Side-chain substitutions in a minibinder against bacterial dihydrofolate reductase

A surface that mixes acidic loops with tyrosines and aliphatic side chains poses a chemical problem: a binder must cover the nonpolar groups without stranding charges or backbone amides away from water. The site addressed here, on a bacterial dihydrofolate reductase, was of this kind, and the binder was a helical protein of 80 residues. All structures and effects described below were predicted by computation, and none was measured in an experiment.

Target sequence: MAKKTILYIAMSQDGFISGENDNLDFLNEYQVEGEDYGYANFISSIDFIVVGRKTYEKVLAMGYPYHNNKKVFVITRNSKESKNENLTFYNGNIKTLICQLKDSTNKHIYCDGGAELASYMLKSNLIDRLILSVIPLKLHKGTLLFENGLAPNAFELRKKEEYKSGLIQYCYELNI

Starting binder sequence: MESDLEKLLKIRDEYKKLVKKAFSPKHLHMAGEYIIDELKKELKGKYSEELEKMKEIVEKNAAAIKEILKIFDKIEKKIQ

Computed backbone of the complex, before any changes:
Amino acid sequence: MAKKTILYIAMSQDGFISGENDNLDFLNEYQVEGEDYGYANFISSIDFIVVGRKTYEKVLAMGYPYHNNKKVFVITRNSKESKNENLTFYNGNIKTLICQLKDSTNKHIYCDGGAELASYMLKSNLIDRLILSVIPLKLHKGTLLFENGLAPNAFELRKKEEYKSGLIQYCYELNI
Amino acid sequence: MESDLEKLLKIRDEYKKLVKKAFSPKHLHMAGEYIIDELKKELKGKYSEELEKMKEIVEKNAAAIKEILKIFDKIEKKIQ
């Protein structure tokens, strides 16, 4: 079975993953009791998480322990030791890391953003699968996931799911 | 020294706070994993059947908040 590096992320209808000043309020309006948009099934397929330092620190500052039961690689220029066996601060070559992780698992790798890491990995062809949750509203300003607001032409749409909330989830695979 | 009831209710309140400020299913999943670990630690392995059920709920649906709260209620009844 081919191991995939998967970007799983939400965005507005016009392509923004956050509003001005990293505001995430638009996501709150689409939280529905009992609906997780397939997250539990997705995360069960993951052995390794790669995440940018800013996103990692923001999640911790909000009071959430970052995914304690998965191996997490925080991408940072400041290498430091971690007492948690499931947490590594990584300052090396990201392509090298992804290749090593794919060789060491039968499951998938999860890119948990933020925008800078996701953009780098997309441009570097390190994302094999793209799961986009599109919120049916426009932000007009903020942080774009893609430069033109659309998934790159290299990705082929494989699945589309529409939820009662109006959220539409797209699964794309990289064509190579 | 806190009683088992006090520990249970404190962790339930923590869960409610984490759920209220969650922006995504990712946060809800993290909250569920967190409070299961805290309950195992603070209740010293007691109520393992209820905690396994809570784990099954979280693994099936990150947003099953009401079902998780029902497990807190079941444990509370067993303590009292």

Each step altered the working design, meaning the best binder up to that point, and was compared with it.

In step 1, binder Lys60 to Leu greatly reduced predicted binding. The lysine, in helix 3, had only grazed target Asp36 and Ala40, yet the variant could not be placed reliably on the target. Losing a positive charge beside an acidic loop may have mattered, although such light contacts explained little. Lys60 was kept.

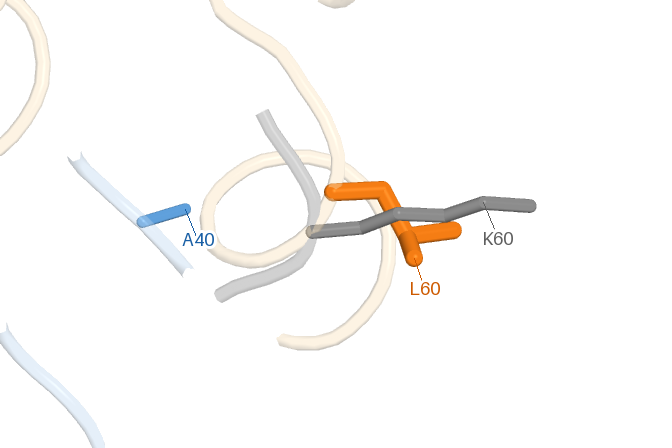
Binder Lys60 to Leu near target Ala40, with the old side chain in gray, the new one in orange and the target in blue. In every panel, a dashed line is a polar contact in that particular model; a bond that most other predictions lack is treated as absent in the text.

Step 2 combined binder Lys26 to Arg with Glu33 to Asn, both in helix 2, and predicted affinity was essentially unchanged. Arginine, like lysine, lay against target Tyr39 and formed a salt bridge with target Asp112, suggesting that either cation suited this position. Binder Glu33 had skimmed target His67, Asn68 and Asn69, whereas asparagine made a hydrogen bond to Asn69. Meanwhile, binder Met30 lost its packing against target His67. Neither substitution was retained.

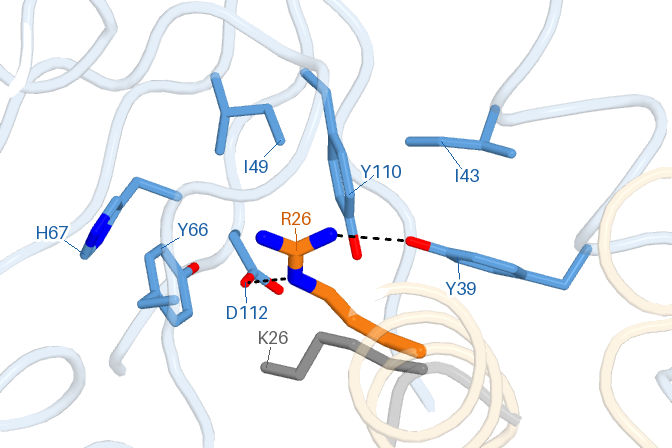
Binder Lys26 to Arg, with target residues including Tyr39, Tyr110 and Asp112.

Binder Met30 to Phe and Glu33 to Ile, in step 3, were strongly disfavored by the calculation. Met30 had nestled among target Val59, Tyr64, Tyr66 and His67, and the variant had no dependable binding mode. A rigid ring may have fitted there less well than flexible methionine, but its effect could not be separated from that of the isoleucine. Both were discarded.

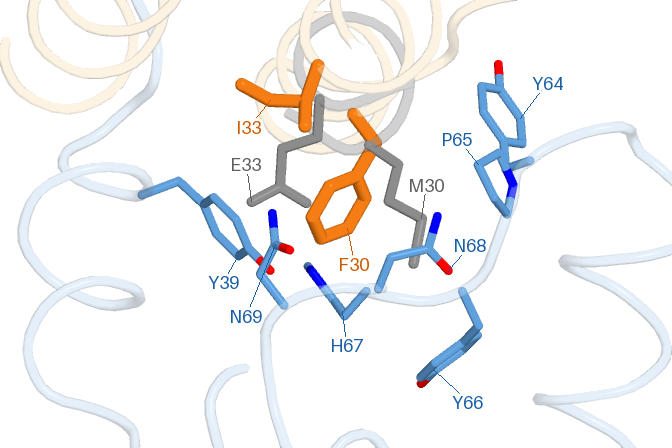
Binder Met30 to Phe and Glu33 to Ile, overlaid on the earlier pose beside target Tyr39 and Tyr64 through Asn69.

With binder Leu18 to Phe and Tyr34 to Glu, the step 4 variant was predicted to bind far worse. Leu18, in helix 1, had rested on target Tyr64 and hydrogen-bonded to it through the backbone, while binder Tyr34, in helix 2, had covered target Pro65. The variant's placement was uncertain. Crowding by phenylalanine or the loss of a ring against proline could have been responsible, and the pair was dropped.

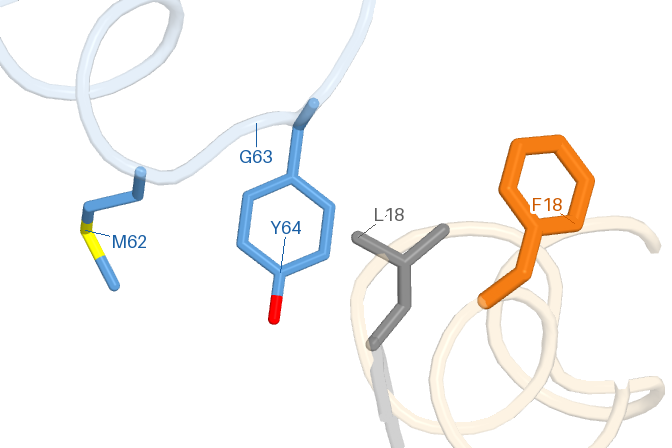
Binder Leu18 to Phe, overlaid on the earlier pose beside target Met62, Gly63 and Tyr64.

Step 5, binder Ala63 to Leu, gave a much lower predicted affinity. This loop alanine had lain along target Gly34, Glu35 and Asp36, with a main-chain hydrogen bond to Gly34. Leucine kept the packing but lost that bond, and the bond from binder Asn61 to Gly34 also disappeared. Farther away, binder Phe23 and Lys26 ceased to pack against target Leu27 and Asp112, respectively. The larger side chain probably wedged the loops apart, and alanine was retained.

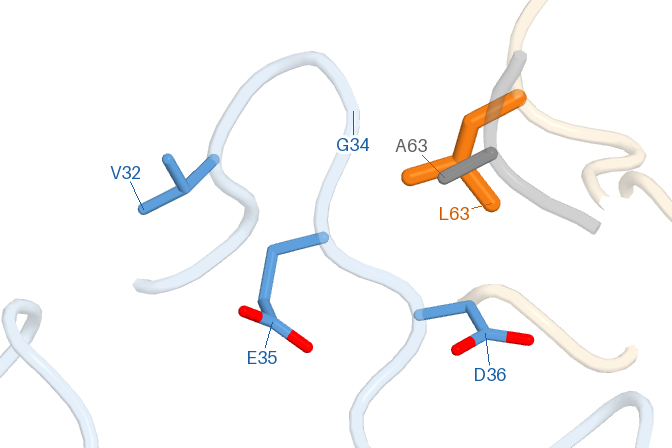
Binder Ala63 to Leu beside target Val32, Gly34, Glu35 and Asp36.

In step 6, binder Leu18 to Phe alone was computed to be highly unfavorable. Where leucine had sat against target Tyr64, no reliable arrangement emerged with phenylalanine, suggesting little room for a broad ring. This substitution, again rejected, was enough to account for step 4, leaving the effect of Tyr34 to Glu unknown.

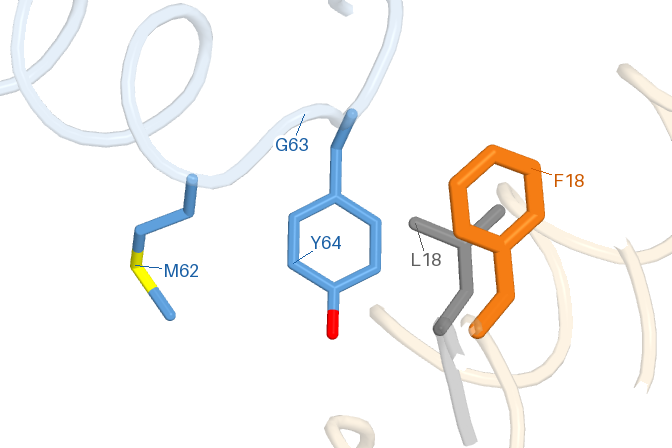
Binder Leu18 to Phe, superimposed on the earlier pose with target Met62, Gly63 and Tyr64.

Binder Lys40 to Phe, in step 7, improved predicted binding. Neither residue at this helix 2 position made a persistent contact with the target, so direct interactions did not explain the result. Elsewhere, binder Leu18 gained packing against target Gly63, and binder Ala31 against target Tyr64, perhaps because the helices settled differently. Phe40 entered the working design.

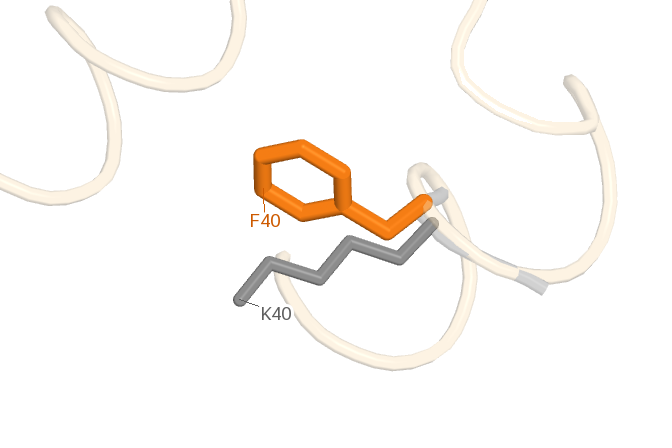
Binder Lys40 to Phe, with no target residue near enough to be drawn.

Step 8 introduced binder Glu59 to Arg in helix 3 and left predicted binding about the same. Both side chains merely brushed target Ala40. Binder Ala62 gained packing and a backbone hydrogen bond with target Asp36, and binder Lys66 a salt bridge with target Glu33. These gains may have been offset by the loss of backbone hydrogen bonds from binder Ala63 and Ile65 to the same loop, and of the Leu18 contact with target Gly63. Glu59 stayed.

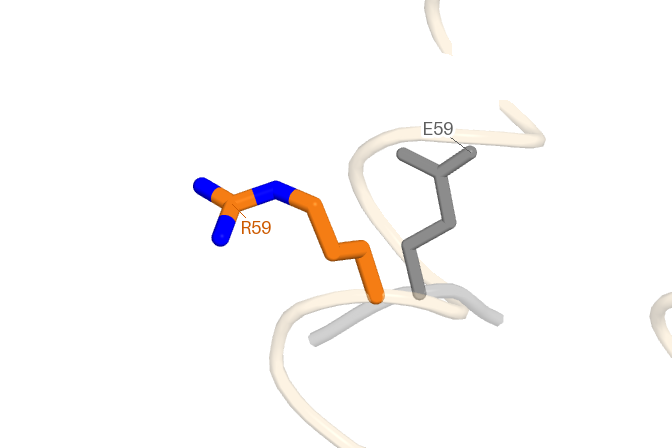
Binder Glu59 to Arg, with no target residue within drawing range.

The calculation was indifferent to binder Phe23 to Tyr in step 9. Either ring, projecting from the loop before helix 2, contacted target Leu24, Asp25, Leu27, Asn28 and Met62. The hydroxyl added a hydrogen bond to Asp25, which may only have repaid the cost of removing both groups from water. Tyrosine was not adopted.

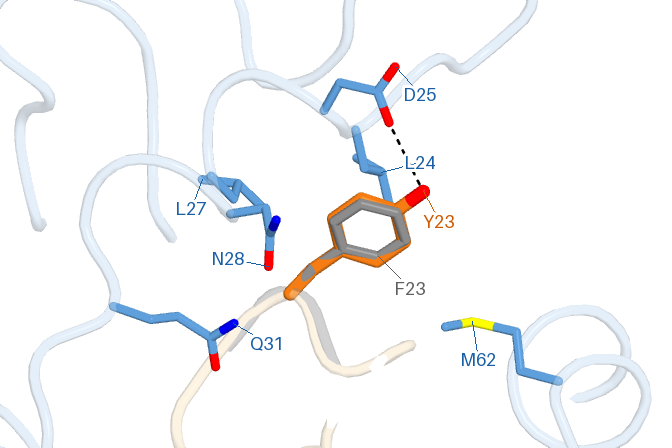
Binder Phe23 to Tyr among target Leu24, Asp25, Leu27, Asn28, Gln31 and Met62.

Step 10 paired binder Ala63 to Ile with Ala64 to Thr, and predicted affinity fell sharply. Isoleucine touched target Glu33 through Asp36 but lacked the main-chain bond to Gly34, while threonine gave up the faint contacts of Ala64 with target Glu33 and Gly34. The resemblance to step 5 pointed to bulk at position 63, although threonine could have contributed. Both alanines were kept.

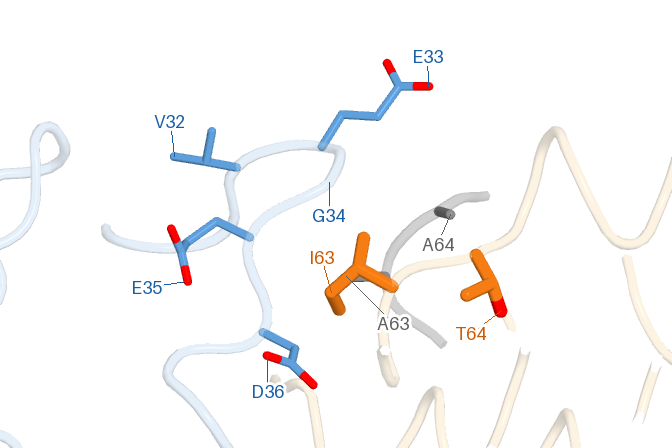
Binder Ala63 to Ile and Ala64 to Thr beside target Val32 through Asp36.

Predicted binding held steady with binder Phe23 to Met in step 11. Methionine still reached target Leu24 and Asn28, but no longer Asp25, Leu27 or Met62. The ring's wider footprint therefore seemed to add little. The working design was left as it was.

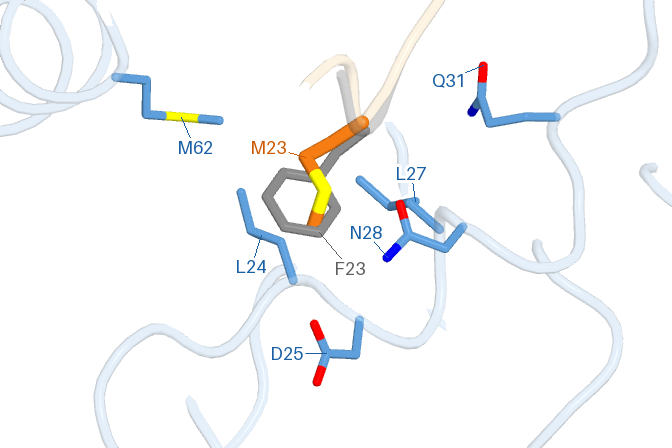
Binder Phe23 to Met, with target residues including Leu24, Leu27 and Asn28.

In step 12, binder His27 to Asp and Ala62 to Pro were together favored by the calculation. His27, in helix 2, had contacted target Met62 and Tyr64, whereas aspartate reached only Met62. Proline packed against target Asp36, where the loop alanine had lacked a lasting contact in the working design. Binder Tyr34 gained packing against target Tyr64, which lost its hydrogen bonds to the backbones of binder Leu18 and Ala22. Proline may have stiffened its loop, or the smaller aspartate may have let Tyr64 resettle, but neither was tested alone. Both were carried forward.

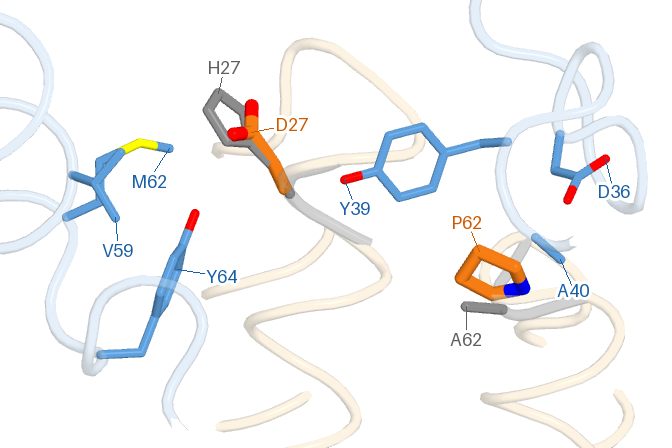
Binder His27 to Asp and Ala62 to Pro, with target residues including Asp36, Met62 and Tyr64.

Binder Ala64 to Lys, in step 13, was computed to be neutral. Like alanine, lysine made only glancing contact with target Glu33 and Gly34. A charge near the acidic loop apparently offered little without a salt bridge, and it was not kept.

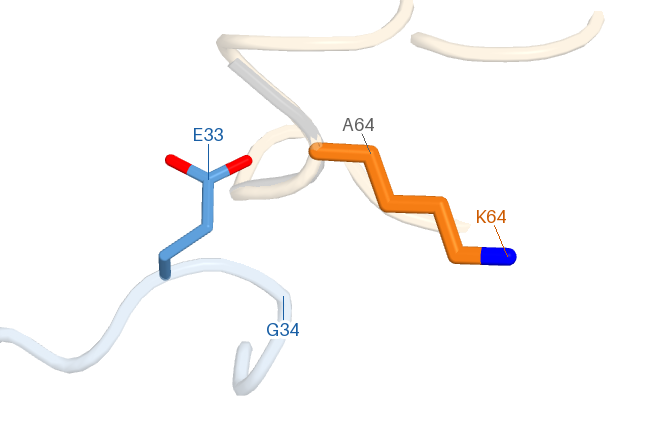
Binder Ala64 to Lys near target Glu33 and Gly34.

Step 14 joined binder Phe23 to Asn with Lys74 to Glu, with no appreciable change in predicted affinity. Asparagine preserved the contacts with target Leu24 and Leu27 and exchanged packing against target Asn28 for a hydrogen bond. Binder position 74, in helix 4, did not steadily engage the target with either charge. The pair was set aside.

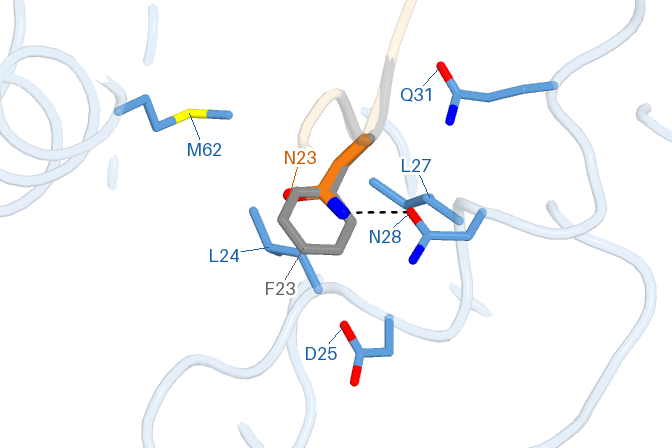
Binder Phe23 to Asn, with target residues including Leu24, Leu27 and Asn28.

The step 15 variant, carrying binder Phe23 to Asn and Ser24 to Gly, was predicted to bind about as well as the working design. Asparagine again lay against target Leu24 and Leu27. Serine had scarcely met target Gln31, whereas the glycine backbone hydrogen-bonded to it, and the backbones of binder Lys20 and Ala22 gained bonds to target Asn28. Greater loop flexibility may have cancelled any benefit, and neither substitution was adopted.

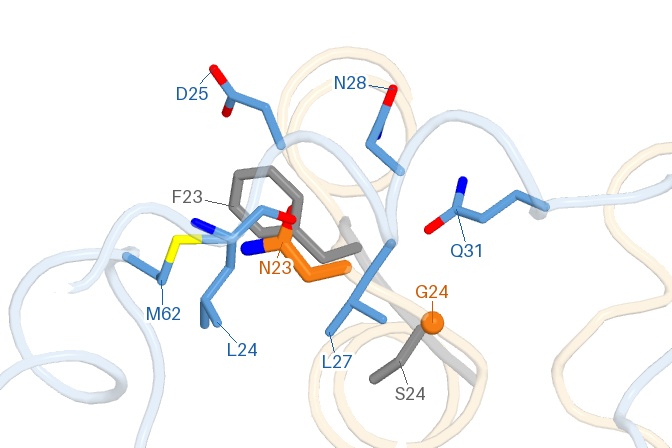
Binder Phe23 to Asn and Ser24 to Gly, with target residues including Leu24, Asn28 and Gln31.

Binder Phe23 to Tyr and Met30 to Tyr reduced predicted binding in step 16. Tyr23 added packing and a hydrogen bond with target Asp25, and Tyr30 kept the neighbors of methionine while bonding to target His67. However, binder His29 lost its packing against target Ile43, as did binder Ala31 against target Tyr64. Since Tyr23 had been neutral in an earlier background, the likelier cause was the ring at position 30 shifting helix 2. Both were rejected.

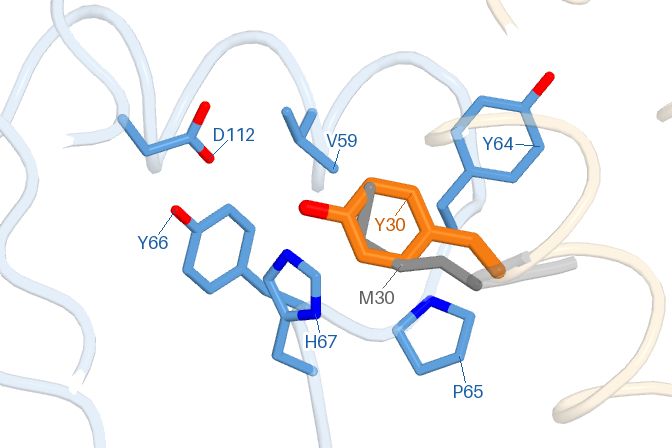
Binder Met30 to Tyr among target Val59, Tyr64, Pro65, Tyr66, His67 and Asp112.

In step 17, binder Phe23 to Asn alone left predicted binding effectively unchanged. The amide contacted target Leu24 and Leu27 and hydrogen-bonded to target Asn28, apparently compensating for the missing ring. This also suggested that Lys74 to Glu had done little in step 14. Phe23 remained.

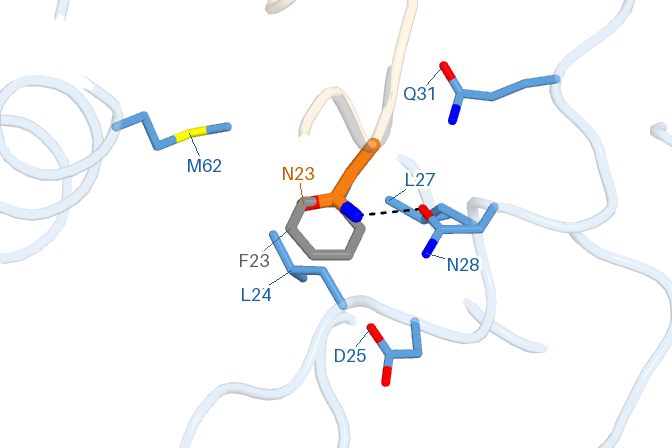
Binder Phe23 to Asn beside target Leu24, Asp25, Leu27, Asn28, Gln31 and Met62.

The best design overall came from step 12 and carried His27 to Asp, Lys40 to Phe and Ala62 to Pro. It was predicted to bind far better than the starting design, and its interface was modelled with confidence.

Final binder sequence: MESDLEKLLKIRDEYKKLVKKAFSPKDLHMAGEYIIDELFKELKGKYSEELEKMKEIVEKNPAAIKEILKIFDKIEKKIQ

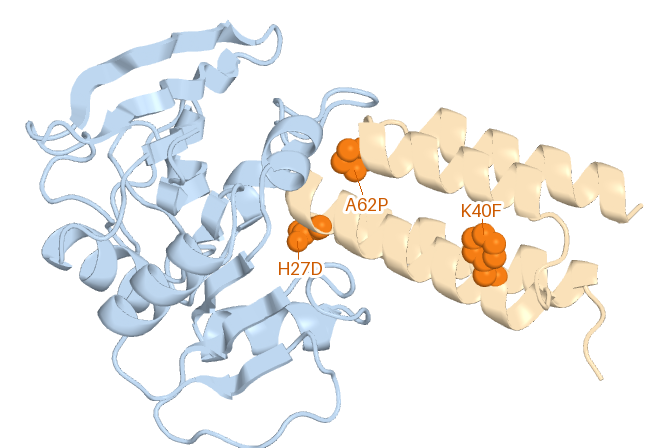
The final complex, with the target in pale blue, the binder in pale orange and the side chains that differ from the start as orange spheres.

Taken together, the predictions favored a binder that held two regions of the target. Around target Tyr64, they favored nonaromatic hydrophobic side chains at binder positions 18 and 30, namely leucine and methionine, with Ala31 and Tyr34 packing alongside. A cation at binder position 26 paired with nearby target Asp112. Along the acidic target loop from Glu33 to Asp36, they favored close backbone hydrogen bonding, with a small alanine at binder position 63 and lysine rather than leucine at 60. Asp27 and Pro62 were favored as a pair, and Phe40 apparently acted indirectly, while position 23 accepted Phe, Tyr, Met or Asn. The changes to avoid, according to the predictions, were phenylalanine at 18, bulk at 63 and probably aromatic rings at 30, and extra hydrogen bonds around position 23 brought no computed advantage.